Student: The target is a cupin from Gammaproteobacteria, possibly one domain of the protein: MNTITIPAITSDVTGLSVFKEVEYSVEDYNGLMISERQGALNFRYRISEPGYFSTWHVAGDPTLIIIRSGTLRMTLRNGEYRDFSSGDLFIAQDKLDNNEVFDQQKNGHTAELIGDQLLQAVHIKLSKSV

The starting binder is a nanobody: QVQLVESGGGLVQAGGSLTLSCVASGRTLRHNRKGWFRQAPGKEREFVAAILRRAKVANYADSVKGRFTISRDDAKNTVYLQMNSLKPEETAVYYCAAENPRRSRLRPEDFAYWGQGTQVTVSS

Where does it sit?

Tutor: On target strands carrying Arg73, Thr75 and Gly79 through Asp83, and on loops carrying Phe53, Trp56, Asn78 and Ile114 through Asp116. Numbering is sequential along each chain, without an antibody scheme. All structures and shifts in binding here are computed, not measured.

Student: The first trial is p.Lys56Gly, in the binder's CDR2. Lys56 has no steady target contact.

Tutor: The prediction is about level. Gly56 makes no contact either, though binder Leu52 now touches target Gly79. The lysine seems to contribute little, and the parent sequence, our best so far, stays.

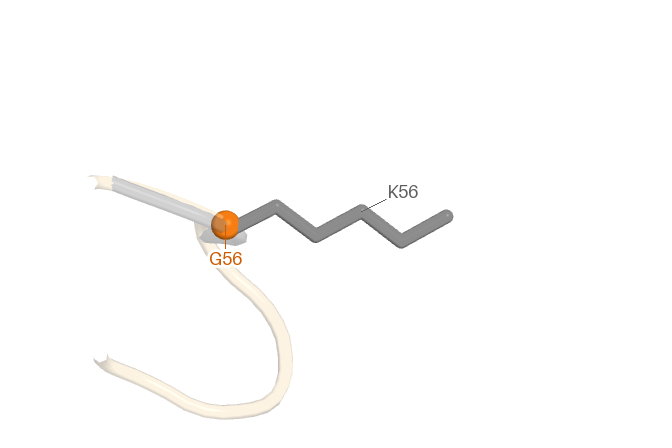
p.Lys56Gly has no target residue near enough to draw; close-ups show old side chains in gray, new ones in orange and target residues in blue. These views use one predicted model apiece and draw its polar contacts as dashes; only those that persist from model to model count as bonds in the text.

Student: What about p.Val57Ile/p.Ala112Gly? Val57 rests against the target's Trp56 and Gly79, while binder Ala112, in CDR3, has no lasting contact.

Tutor: The pair ranks lower. Ile57 keeps those partners and adds target Arg77, so the contacts don't explain the drop. Glycine might loosen CDR3, but this trial cannot separate the changes.

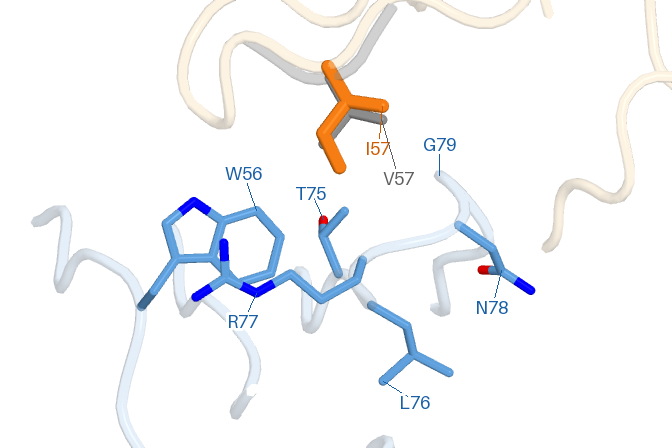
p.Val57Ile with target Trp56, Arg77 and Gly79.

Student: And p.Ala55Lys? That CDR2 alanine sits against target Thr75.

Tutor: It is expected to be a much weaker binder, and no reliable placement emerges. A long, charged side chain probably cannot fit where a methyl group did.

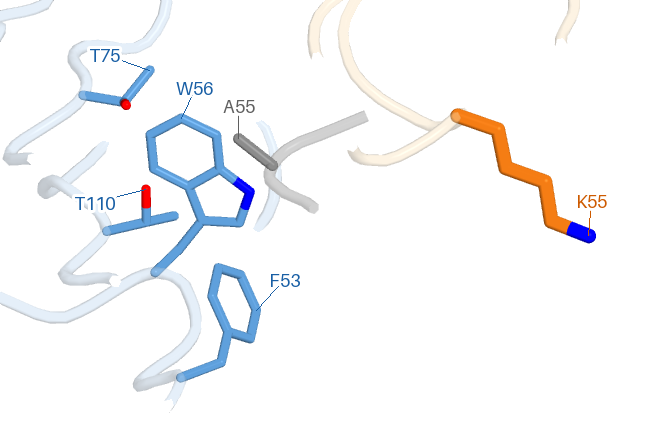
p.Ala55Lys overlaid on the parent's pose, with target Phe53, Trp56, Thr75 and Thr110.

Student: Next is p.Thr28Ser/p.Pro101Val. Thr28 in CDR1 has no steady partner, and Pro101 in CDR3 only grazes the target's Tyr81 and Asp83.

Tutor: This comes out ahead in the prediction and becomes the parent sequence. Ser28 makes no contact, while Val101 forms a backbone hydrogen bond to target Tyr81. Replacing proline frees a backbone NH and lets the loop adjust, which may explain the gain, though neither change is tested alone.

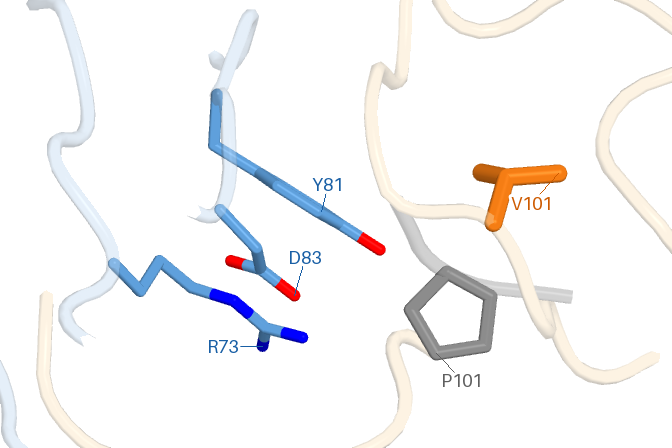
p.Pro101Val with target Arg73, Tyr81 and Asp83.

Student: How does p.Val57Tyr fare, where valine meets target Trp56 and Gly79?

Tutor: It ranks lower. Tyr57 touches the target's Phe53, Trp56 and Thr110 and hydrogen-bonds to Thr55, and binder Lys56 and Arg105 also pick up contacts. But binder Arg54, Ala55 and Asn59 lose theirs with target Glu112, Thr75 and Asn78, respectively. The bulky ring seems to push CDR2 out of its seat.

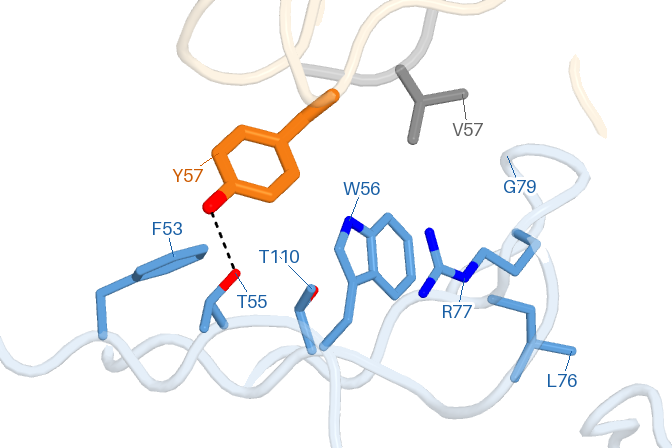
p.Val57Tyr with target Phe53, Thr55, Trp56 and Thr110.

Student: Consider p.Arg33Asn/p.Arg103Ser. Arg33 in CDR1 hydrogen-bonds to the target's Gly79 backbone and lies against Tyr81. Arg103 in CDR3 leans on target Arg82, despite their like charges.

Tutor: The variant falls far behind in the prediction, with no trustworthy binding arrangement. The shorter side chains probably cannot reach the same partners, and any relief of repulsion fails to compensate. Either change could be responsible.

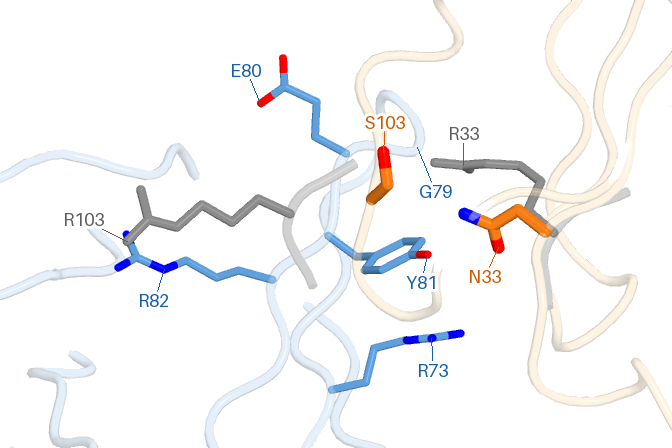
p.Arg33Asn/p.Arg103Ser overlaid on the parent's pose, with target Gly79, Tyr81 and Arg82.

Student: What does p.Val57Ile do alone, again at the contact with target Trp56 and Gly79?

Tutor: It is expected to be a stronger binder, and it is carried forward. Ile57 keeps the same partners, and binder Arg30 forms a salt bridge with target Asp116 that the parent lacks. An extra carbon may fill the space more snugly without tyrosine's bulk. That casts suspicion on p.Ala112Gly in the earlier pair, although the parent sequence differs too.

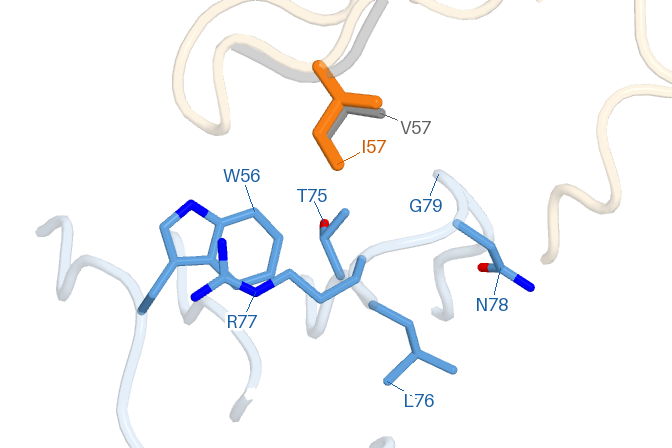
p.Val57Ile with target Trp56, Thr75 and Gly79.

Student: Then p.His31Glu/p.Ala55Val. His31 in CDR1 has a backbone hydrogen bond to target Arg73, bonds to Glu112 and the Gly115 backbone, and touches Ile114. Ala55 meets target Thr75.

Tutor: It ranks about the same, so the parent stays. Glu31 keeps the target's Arg73 and Ile114 but loses the other bonds and brings a like charge near Glu112. Binder Arg30 loses its salt bridge, and Val55 shifts to target Phe53 and Thr110. New packing may offset the losses, or both changes may be mild.

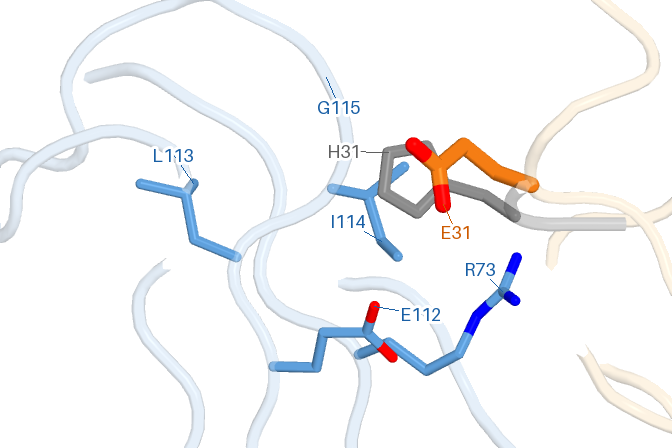
p.His31Glu with target Arg73, Glu112, Ile114 and Gly115.

Student: What of p.Ile57Glu/p.Arg103Met? Ile57 contacts target Trp56 and Gly79, and Arg103 lies along target Arg82.

Tutor: The pair ranks far lower, and its position on the target is uncertain. Burying a carboxylate against tryptophan is probably costly. Losing Arg103 may also hurt, but once more it is not changed alone.

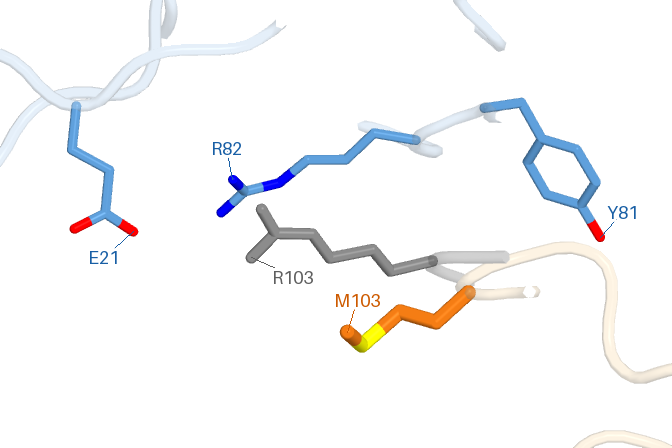
p.Arg103Met overlaid on the parent's pose, with target Glu21, Tyr81 and Arg82.

Student: Take p.Arg54Asn/p.Ser104Val. Arg54 in CDR2 hydrogen-bonds to the target's Gly51 backbone and touches Phe53 and Glu112. Ser104 in CDR3 nestles against target Tyr81, bonding backbone to backbone.

Tutor: This is expected to be a far weaker binder, without a dependable docked structure. Asparagine lacks arginine's reach, and branched valine might crowd the backbone pairing. Either or both could matter.

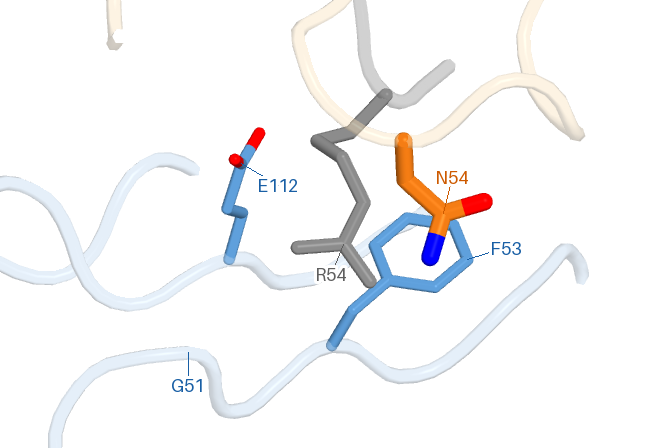
p.Arg54Asn with target Gly51, Phe53 and Glu112.

Student: And p.Asn59Asp? This CDR2 asparagine hydrogen-bonds to the backbone of target Asn78.

Tutor: It comes out far behind in the prediction, and the complex cannot be placed with confidence. The shapes are similar, but aspartate trades a hydrogen-bond donor for a negative charge. If the partner is a backbone carbonyl, attraction would turn into repulsion.

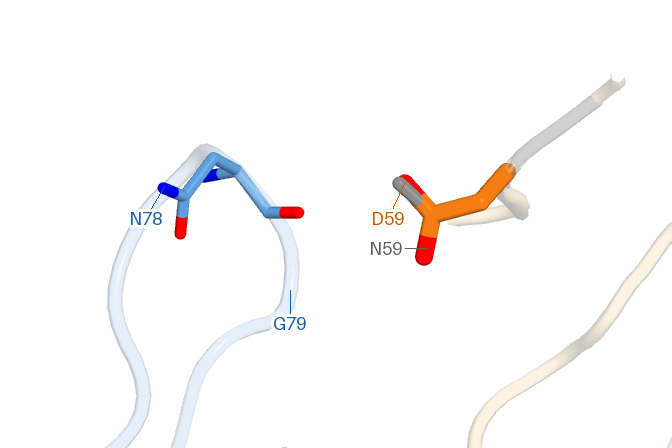
p.Asn59Asp overlaid on the parent's pose, with target Asn78 and Gly79.

Student: How about p.Ala55Gly/p.Glu99Asp? Ala55 touches target Thr75, and Glu99 in CDR3 hydrogen-bonds to target Tyr81.

Tutor: It ranks much lower. Asp99 still bonds to Tyr81, but Gly55 merely brushes target Phe53. Binder Ile57 slides from target Gly79 toward Phe53 and Thr110, binder Asn59 swaps the Asn78 backbone for that of Arg77, and binder His31 loses target Glu112. Removing the methyl may unseat CDR2, though the shorter acid could contribute.

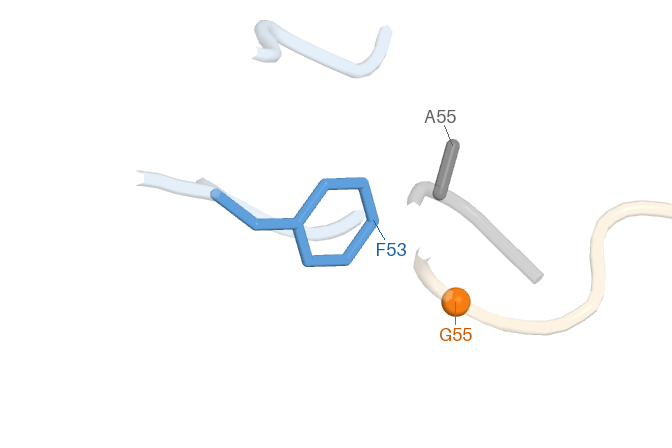
p.Ala55Gly with target Phe53, the parent being overlaid on the variant's pose.

Student: Now p.Lys34Leu/p.Phe111Tyr, in CDR1 and CDR3. Neither old residue has a steady target contact.

Tutor: The pair comes out ahead in the prediction and becomes the parent sequence. Neither new residue contacts the target, but binder Leu106 now settles against target Asn78 and Glu80. The effect is presumably indirect, perhaps through the shape of CDR3, and cannot be assigned to either change.

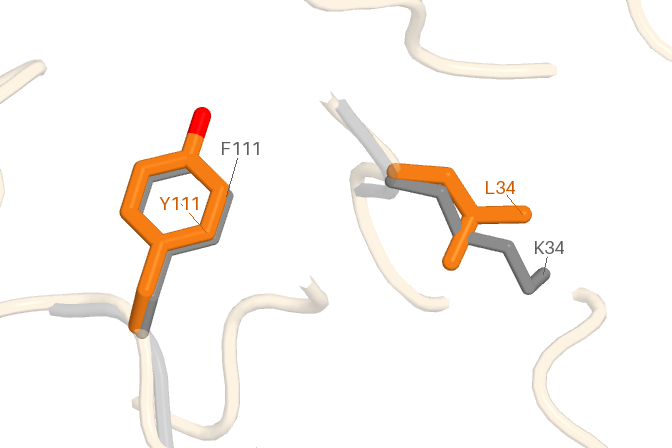
p.Lys34Leu/p.Phe111Tyr, with no target residue close enough to draw.

Student: What happens with p.Arg53Trp? This CDR2 arginine makes no lasting target contact.

Tutor: The ranking is essentially unchanged, and the parent stays. Trp53 finds no partner either, so the side chain probably points away from the interface.

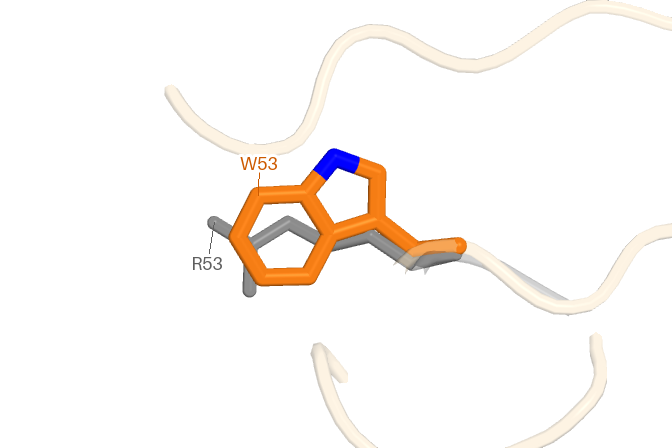
p.Arg53Trp, with no target residue within drawing range.

Student: And p.Asn32Ser/p.Pro108Glu, in CDR1 and CDR3? Neither residue holds on to the target.

Tutor: It comes out about even in the prediction, so it is not kept. Ser32 and Glu108 also stay clear of the target, which likely explains the tolerance.

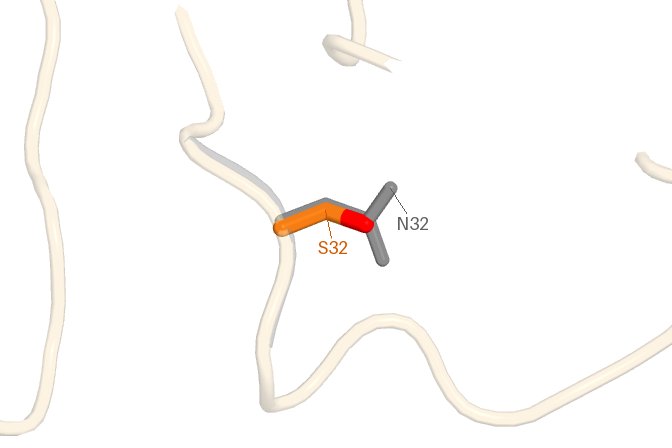
p.Asn32Ser, with no target residue nearby to draw.

Student: Which design is best overall?

Tutor: The one carrying p.Thr28Ser/p.Lys34Leu/p.Val57Ile/p.Pro101Val/p.Phe111Tyr. It ranks far higher than the start, with a confidently predicted interface: QVQLVESGGGLVQAGGSLTLSCVASGRSLRHNRLGWFRQAPGKEREFVAAILRRAKIANYADSVKGRFTISRDDAKNTVYLQMNSLKPEETAVYYCAAENVRRSRLRPEDYAYWGQGTQVTVSS

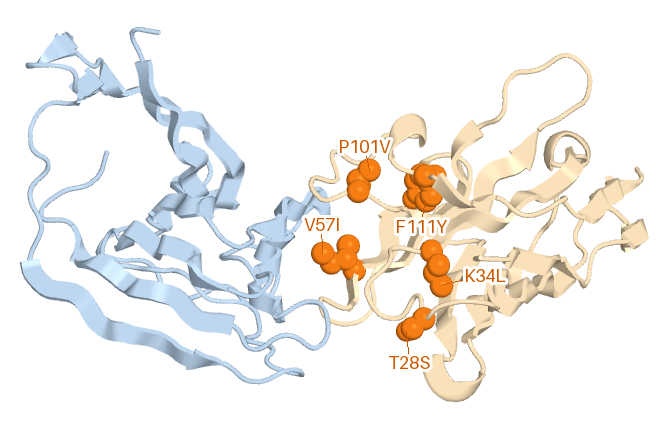
The whole final complex, with the target pale blue, the binder pale orange and side chains differing from the start as orange spheres.

Student: So what does this target want from a binder?

Tutor: The predictions favor a CDR3 that runs along the target strand from Gly79 to Asp83. Binder Val101, Arg102 and Ser104 supply backbone hydrogen bonds, binder Arg33, Leu52 and Glu99 gather around target Tyr81, and binder Leu106 covers target Asn78 through Glu80. Binder Arg30, Arg102 and Arg103 form salt bridges with target Asp116, Asp88 and Glu21, respectively, while binder His31 sits by target Ile114.

In CDR2, they favor a small nonpolar side chain at 55, a medium aliphatic one such as isoleucine at 57, and a neutral hydrogen-bond donor at 59. Binder positions 32, 53, 56 and 108 appear tolerant.

The clearest things to avoid are lysine at 55, tyrosine at 57 and aspartate at 59. With less certainty, since the evidence comes from paired changes, the predictions also disfavor glycine at 55 or 112, an acid at 57, and replacing the binder's Arg33, Arg54, Glu99, Arg103 or Ser104.